Interviewer: The starting design is a nanobody against a bacterial plasmid stabilization system protein.

The target sequence: MKYNVFFLSDAEEDLYEIFNYKAKNDSVIKADKLLNNIEEVCKSLSNLPNKGHIPPELECISILDYKEIHHLPYRIIYQIINNNVYIHCILDGRRDIQEILLHRLLR

The starting nanobody: QLQLVESGGGLVQAGGSLRLSCTASGSLHAVGWFRQGPGKEREFVAVIVYSRDATYYVDSVKGRFTISRDNAKNTLYLQMNSLKSEDTAVYYCAATRTPDPDEFYWGKGTRVTVSS

Co-folded model of the target and the binder:
């Protein structure tokens, strides 16, 4: 069974910021490759939606309905609802992202 | 062989508008506009990736510039509004032929001068 994968508006903004950062500090070619790789990792959830783990930042406060996969150093936070995967966040894992996650997911 | 021909540069007063065009002679994975100001390195301005119809702008032009395309004419446009003196540069059209390229193909450039 194949799940539909959707990028929510916050995740689209994350991708935009990642592209800009990479394009300015490295090259547009490498920024495009990075985004393609991140999208491929996200799209793999259509076949294996449950392969992620619960983000520790959310698990420690008993929020268990989100999952996480990686394209290092990026952490990809998603939620499965029915036959759909919703990508909520794509964030640099070297950052302290707990505040960002709580702000976006619990607002 | 991919060839890129820019047009539409010129002299314009600050606050004004200008539209650049770039005609390409082949299939494209990504196309975009870059610029090089006097004594500066060439910088990214705007890019469009055809495979996902996504656009990206450098922060300094976001909200003022709009990249667009006409697939029937194989032509890329850059609409530049609210021009500032710091937008003065030679503007280059650039493109890639494949999703995993080593380099851009570049046009010859078109000069944009913004006077105050």
């Amino acid at each position: 069974m194949k799940y539909n994968v959707f990028f929510l508006s916050d995740a689209e903004e994350d991708l935009y910021e990642i592209f800009n950062y990479k394009a300015k500090n490295d090259s547009v070619i490498k920024a495009d490759k990075l985004l393609n790789n991140i999208e491929e990792v996200c799209k793999s959830l259509s076949n294996l939606p449950n392969k992620g783990h619960i983000p520790p930042e959310l698990e420690c406060i008993s929020i268990l309905d989100y999952k996480e996969i990686h394209h290092l150093p990026y952490r990809i936070i998603y939620q499965i609802i029915n036959n759909n995967v919703y990508i909520h966040c794509i964030l640099d894992g070297r950052r302290d992202i707990q505040e960002i996650l709580l702000h976006r997911l619990l607002r | 062989q991919l060839q890129l021909v820019e047009s539409g540069g010129g002299l314009v007063q600050a606050g004004g508008s200008l539209r650049l065009s770039c005609t390409a002679s082949g299939s494209l994975h990504a196309v975009g506009w870059f610029r090089q100001g006097p004594g500066k390195e060439r910088e990214f301005v705007a890019v469009i990736v055809y495979s996902r119809d996504a656009t990206y702008y450098v922060d300094s032009v976001k909200g003022r510039f709009t990249i667009s395309r006409d697939n029937a004419k194989n032509t890329l446009y850059l609409q530049m509004n609210s021009l500032k003196s710091e937008d003065t540069a030679v503007y280059y059209c650039a493109a890639t032929r494949t999703p995993d390229p080593d380099e851009f193909y570049w046009g010859k450039g078109t000069r944009v001068t913004v006077s105050s």

How does it sit?

Designer: Every structure and binding effect here is a model's prediction, with no experiment behind it. Numbering runs sequentially along each chain, without an antibody scheme.

The nanobody lies against a helical surface. Its F34, F44 and V47 together cover the target's hydrophobic F19, A23 and V28. Binder Y56 rests on target Y16, F19 and L35, while neighbouring Y57 makes backbone hydrogen bonds to target Y16 and N20. From CDR2, the second variable loop, R52 reaches the target's acidic D32 and E39. In CDR3, P101 and F104 meet target I29, and D100 pairs with target K33.

Interviewer: Call the best design so far the parent. Does the binder substitution R52→Q reduce affinity?

Designer: Yes, predicted affinity falls sharply. Arginine forms salt bridges with target D32 and E39, hydrogen bonds to N36 and lies against L35 and E39. With glutamine, no reliable binding arrangement emerges. A shorter, neutral side chain probably cannot serve this acidic patch.

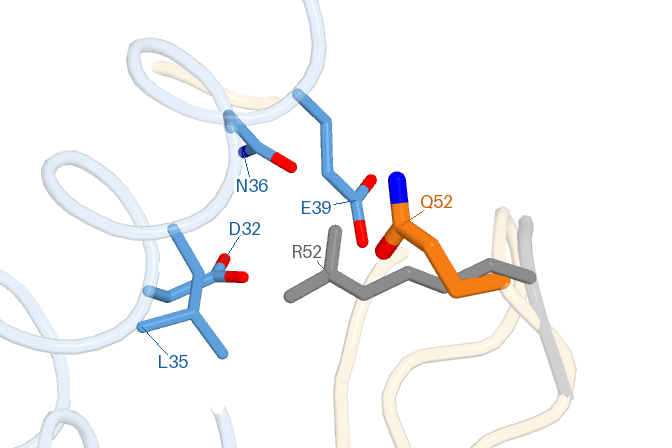
R52→Q overlaid on the parent's pose, with the old side chain gray, the new one orange and target D32, L35, N36 and E39 blue. Dashes in these pictures mark polar contacts in a single prediction; the description keeps to bonds found in a majority of the models.

Interviewer: Does T55→D weaken the interaction?

Designer: No, the modelled interaction is essentially unaffected, and the parent stays. Both residues only graze target Y16 from the end of CDR2. The salt bridge between binder D100 and target K33 disappears, which suggests that pair contributes little.

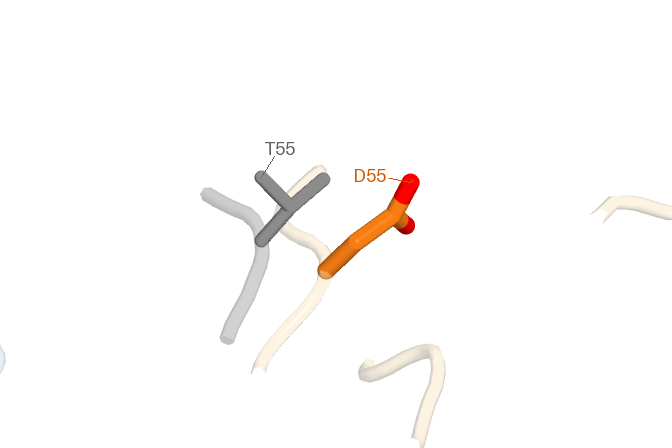
T55→D, with no target residue near enough to draw.

Interviewer: Does D102→F make a better or a worse binder?

Designer: A much worse one, as predicted. This CDR3 aspartate hardly meets target I29, yet the phenylalanine variant cannot be placed with confidence. So slight a contact doesn't explain the loss.

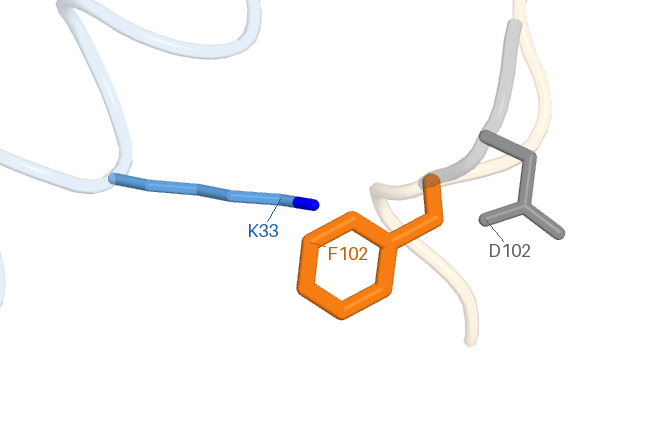
D102→F overlaid on the parent's pose, with target K33.

Interviewer: Is D102→G predicted to improve on the parent?

Designer: No, it is a step backward, though a smaller one than phenylalanine. Placement is again uncertain. Glycine adds no bulk, so the aspartate itself may be useful, perhaps for its charge or for shaping the loop.

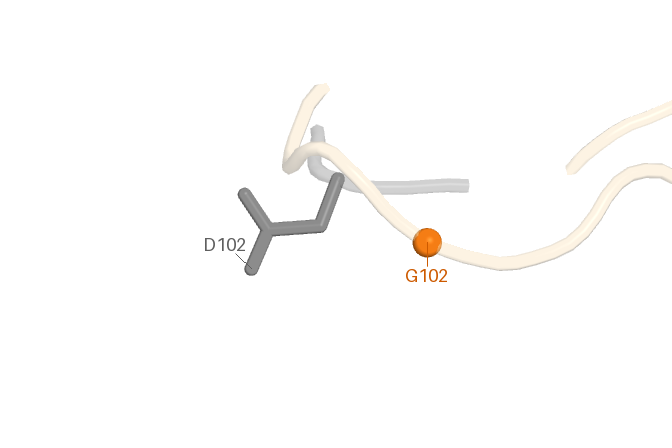
D102→G, with no target residue within drawing range.

Interviewer: Does Y56→M lower affinity for the target?

Designer: Yes, computed affinity drops steeply. The tyrosine, just past CDR2, fits against target Y16, F19 and L35, whereas the methionine variant has no dependable pose. Methionine is hydrophobic too, but a flexible chain may be a poor replacement for a flat ring among aromatic neighbours.

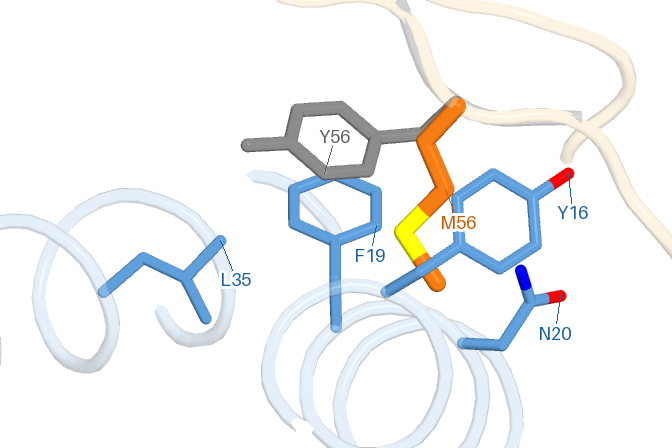
Y56→M overlaid on the parent's pose, with target Y16, F19, N20 and L35.

Interviewer: Does Y56→H loosen the interaction?

Designer: Yes, it is predicted to weaken greatly, leaving no convincing complex. Histidine keeps a ring, but a smaller, more polar one, which probably covers the target's Y16, F19 and L35 less well.

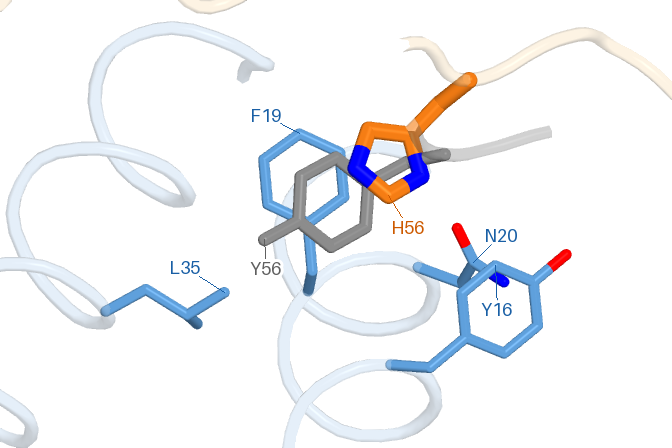
Y56→H beside target Y16, F19, N20 and L35.

Interviewer: Is the binder better or worse with D102→I?

Designer: Far worse, by prediction. The parent's aspartate only skims target I29, and with isoleucine the whole pose becomes doubtful. Both hydrophobic replacements fare worse than glycine, so nonpolar bulk may add a penalty to that of losing the aspartate.

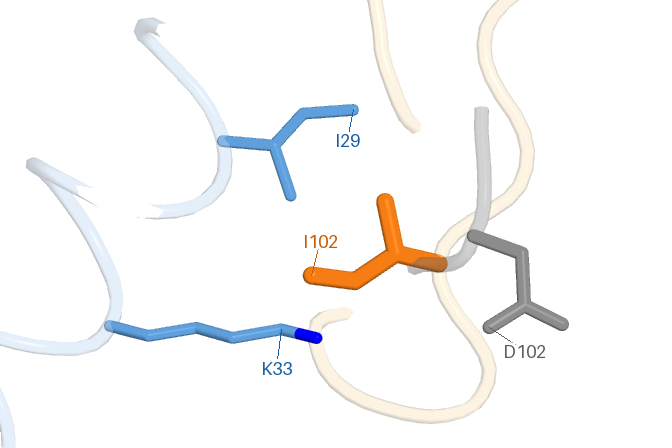
D102→I overlaid on the parent's pose, with target I29 and K33.

Interviewer: Is H29→K expected to be an improvement?

Designer: No, the prediction is a large step backward. Binder H29, in CDR1, lightly touches target D32, and the lysine variant finds no trustworthy pose. The contacts don't show why, but a nearby acid evidently isn't enough to make a positive charge useful.

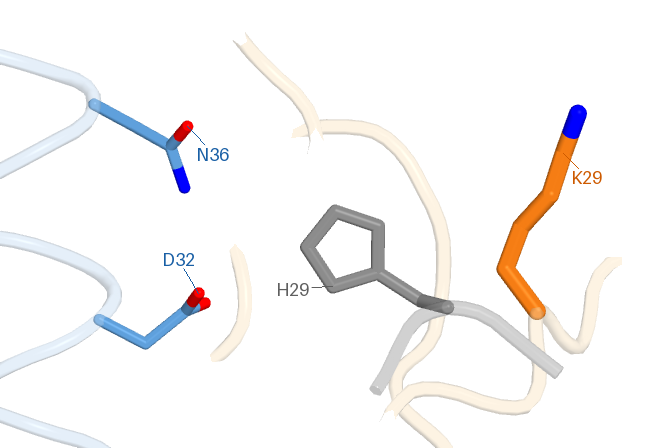
H29→K beside target D32 and N36.

Interviewer: Does P101→W reduce affinity?

Designer: Yes, predicted affinity decreases. Proline lies against target I29 and makes a backbone hydrogen bond to K33. Tryptophan reaches target V28, I29 and D32, and hydrogen bonds to D32 instead. Meanwhile binder V47 and F104 lose their packing against target V28, and binder D100 loses its salt bridge. The large ring seems to gain its contacts at the expense of the surrounding fit.

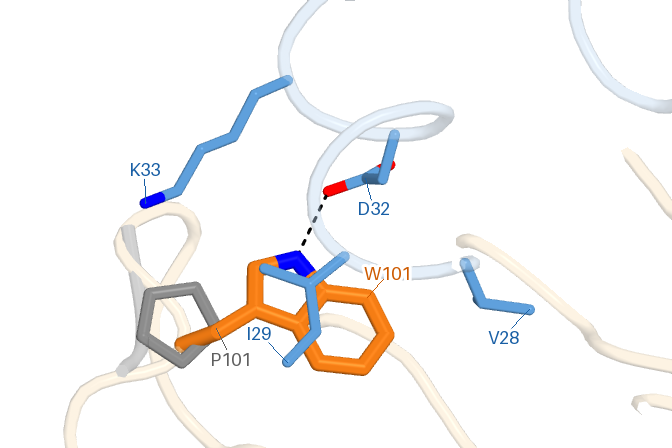
P101→W among target V28, I29, D32 and K33.

Interviewer: Does F104→H weaken the interaction?

Designer: Yes, severely, in the model. Near the end of CDR3, phenylalanine covers target V28 and I29, while histidine gives no reliable arrangement. Those two side chains offer no hydrogen bonding partners, so a polar ring probably suits them poorly.

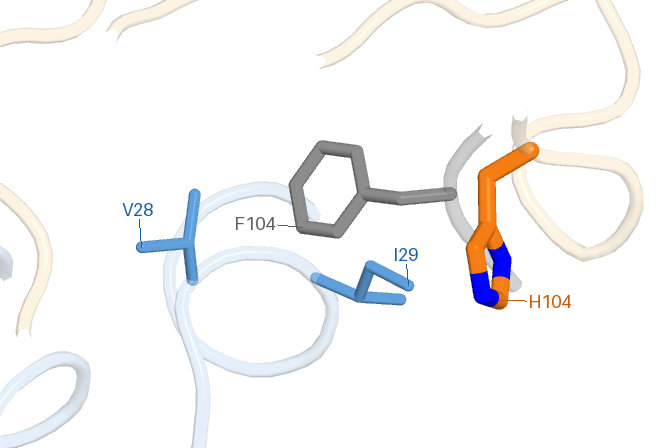
F104→H overlaid on the parent's pose, with target V28 and I29.

Interviewer: Does F104→L give a better or a worse binder?

Designer: A far worse one is predicted, with no settled pose. Leucine is nonpolar, so hydrophobicity alone appears insufficient. Taken with histidine, it suggests that target V28 and I29 favor a broad, nonpolar ring.

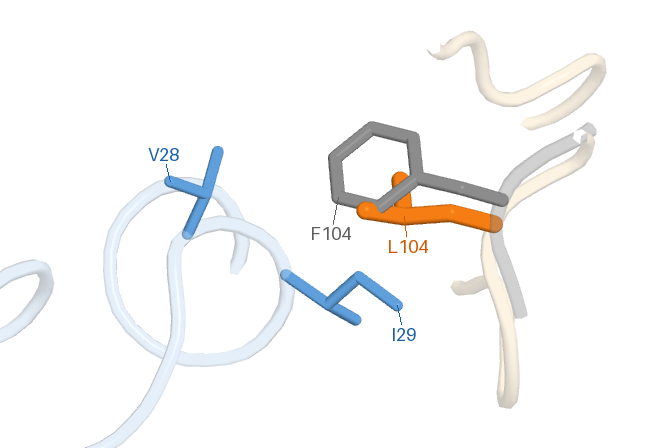
F104→L beside target V28 and I29.

Interviewer: Does R52→G improve on the parent?

Designer: No, it is a major predicted setback. Glycine removes the side chain that spans target D32, L35, N36 and E39, and the complex becomes uncertain. Extra flexibility in CDR2 might compound the loss of the salt bridges.

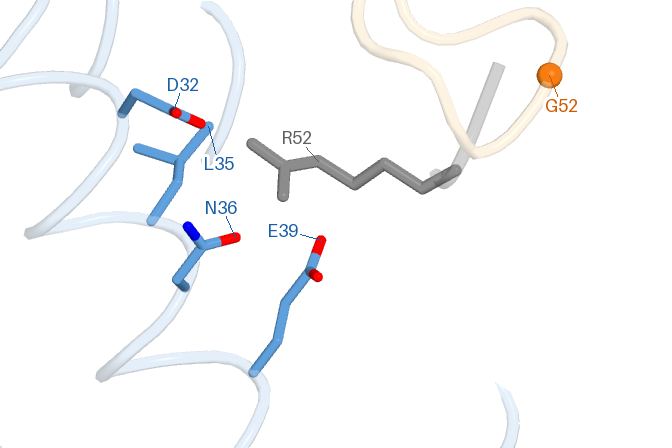
R52→G overlaid on the parent's pose, with target D32, L35, N36 and E39.

Interviewer: Does Y56→R cost affinity?

Designer: Yes, a great deal of predicted affinity. No credible pose replaces tyrosine's fit against target Y16, F19 and L35. Arginine is large, but burying its charge on that mostly nonpolar surface is likely to be costly.

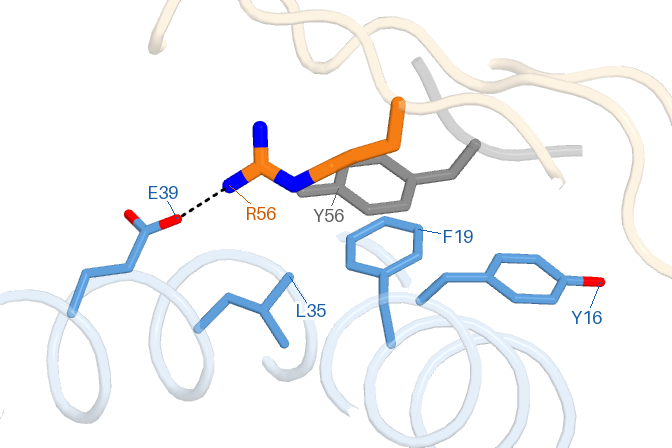
Y56→R with target Y16, F19, L35 and E39.

Interviewer: Is the interaction weaker with R52→N?

Designer: Yes, the computed interaction is far weaker, and its geometry is unresolved. Asparagine can hydrogen bond, but like glutamine and glycine it lacks the charge and length that presumably let arginine engage both target D32 and E39.

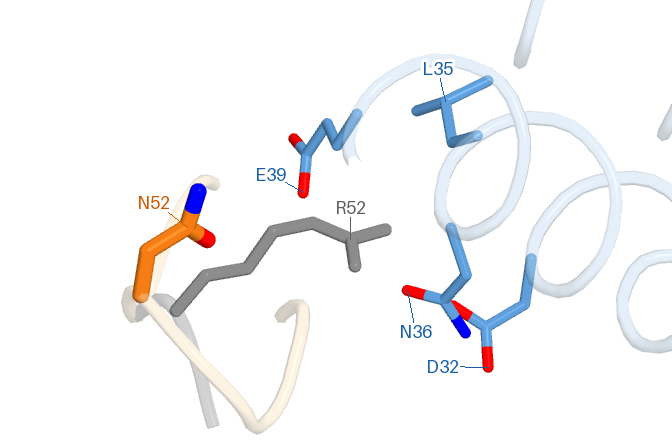
R52→N overlaid on the parent's pose, with target D32, L35, N36 and E39.

Interviewer: Does Y56→A leave the binder better or worse?

Designer: Much worse, according to the prediction. The variant has no secure placement. A methyl group cannot span target Y16, F19 and L35 as the ring does, so it probably leaves that patch uncovered.

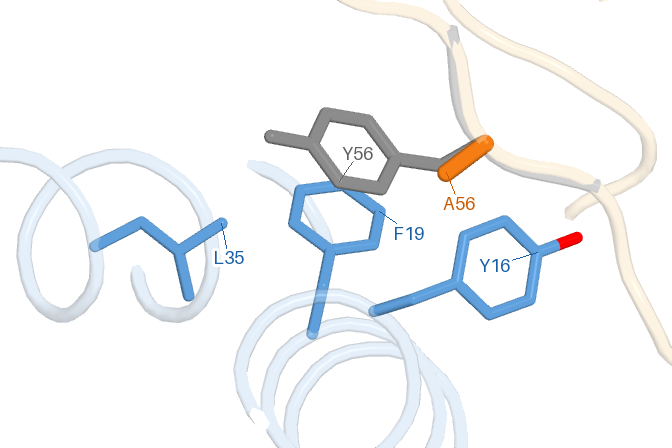
Y56→A overlaid on the parent's pose, with target Y16, F19 and L35.

Interviewer: Is H29→Y predicted to improve on the parent?

Designer: Yes, it is an improvement, and this variant becomes the parent. Where histidine only brushes target D32, tyrosine hydrogen bonds to it and packs against both it and target I29. Binder V49 also gains contact with target F19, while the bridge from binder D100 to target K33 goes. A longer ring tipped with a hydroxyl plausibly combines packing and hydrogen bonding in a way that neither histidine nor lysine manages here.

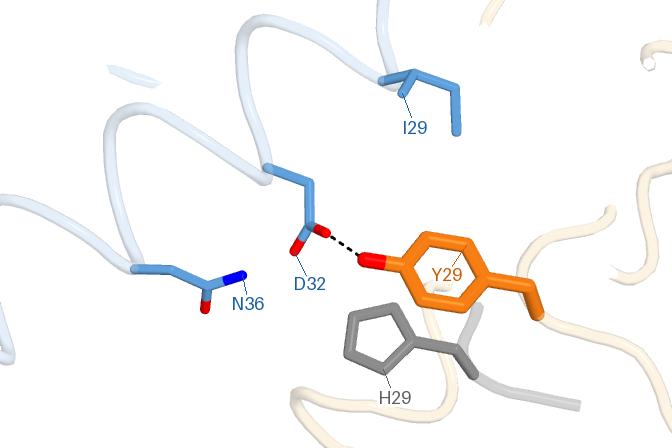
H29→Y with target I29, D32 and N36.

Interviewer: With Y29 carried forward, does T96→L reduce affinity?

Designer: No, predicted affinity seems steady, so the parent keeps threonine. At the start of CDR3, T96 scarcely reaches target I29. Leucine packs against it, as binder D102 now does, but binder Y29 and P101 stop doing so. It looks like an even exchange of contacts around one target side chain.

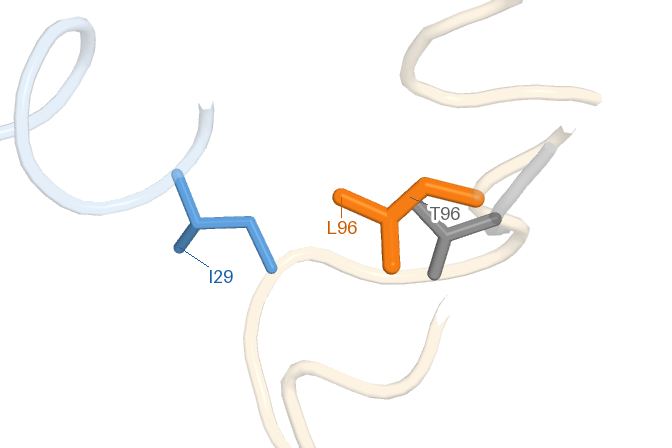
T96→L beside target I29.

Interviewer: Does P101→E weaken the interaction?

Designer: No, the modelled interaction tightens, and the substitution joins Y29 in the parent. Proline rests on target I29, whereas glutamate only grazes target I29 and K33. The new contacts are elsewhere: binder D102 forms a salt bridge with target K33, and binder T96 and R52 gain packing against target I29 and E39, respectively. Binder Y29 gives up its packing against target I29, as does binder V47 against target F19.

The benefit may be indirect, with CDR3 settling differently and bringing more negative charge near target K33. Removing proline is not enough by itself, given the tryptophan trial.

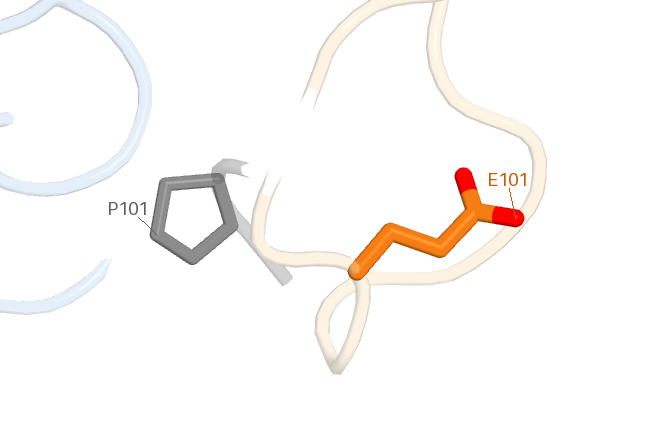
P101→E, with the old binder overlaid on the new pose and no target residue near enough to draw.

Interviewer: Does Y56→V make this parent a better or a worse binder?

Designer: A far worse one in the prediction, so tyrosine stays. Its contacts with target Y16, F19 and L35 give way to an uncertain pose. Valine is hydrophobic but short and branched, and like the other replacements here it probably cannot reproduce tyrosine's broad aromatic face.

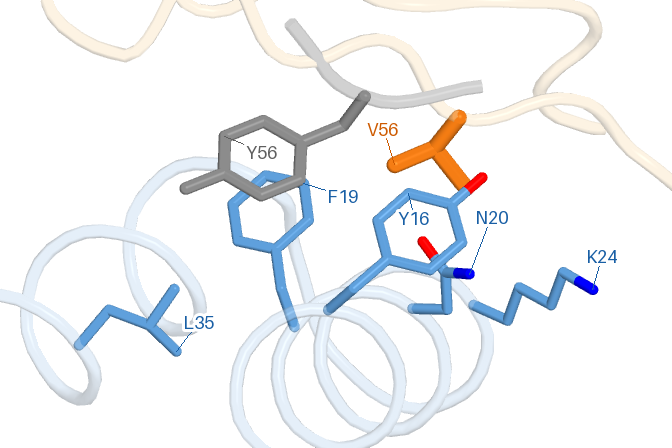
Y56→V with target Y16, F19, N20, K24 and L35.

Interviewer: Which design comes out best overall?

Designer: The one carrying H29→Y and P101→E. It is predicted to be far better than the start, with moderate confidence in the modelled interface.

Its sequence: QLQLVESGGGLVQAGGSLRLSCTASGSLYAVGWFRQGPGKEREFVAVIVYSRDATYYVDSVKGRFTISRDNAKNTLYLQMNSLKSEDTAVYYCAATRTPDEDEFYWGKGTRVTVSS

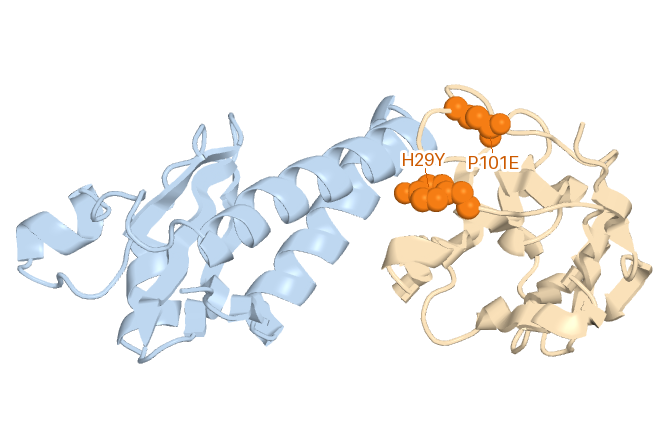
The whole final complex, with the target pale blue, the binder pale orange and the side chains from H29→Y and P101→E as orange spheres.

Interviewer: What does this target want from a binder?

Designer: The predictions favor aromatic cover for its hydrophobic surface: tyrosine at binder position 56 against target Y16, F19 and L35, and phenylalanine at 104 against target V28 and I29. Binder F34, F44 and V47 also gather around target V28, although no trial tests them.

On the polar side, they favor arginine at binder position 52, which in the final design bridges to target D32, hydrogen bonds to N36 and lies along L35 and E39. Tyrosine at binder position 29 adds hydrogen bonds to the same D32 and N36. In CDR3, they favor glutamate at 101 and aspartate at 102, the latter pairing with target K33. Binder positions 55 and 96 each tolerate the one substitution tried, without a clear gain.

They argue against short, neutral residues at binder position 52, smaller or nonaromatic ones at 56 and 104, lysine at 29, and glycine or hydrophobic bulk at 102. They also disfavor tryptophan at 101, whose added contacts come with lost packing around target V28.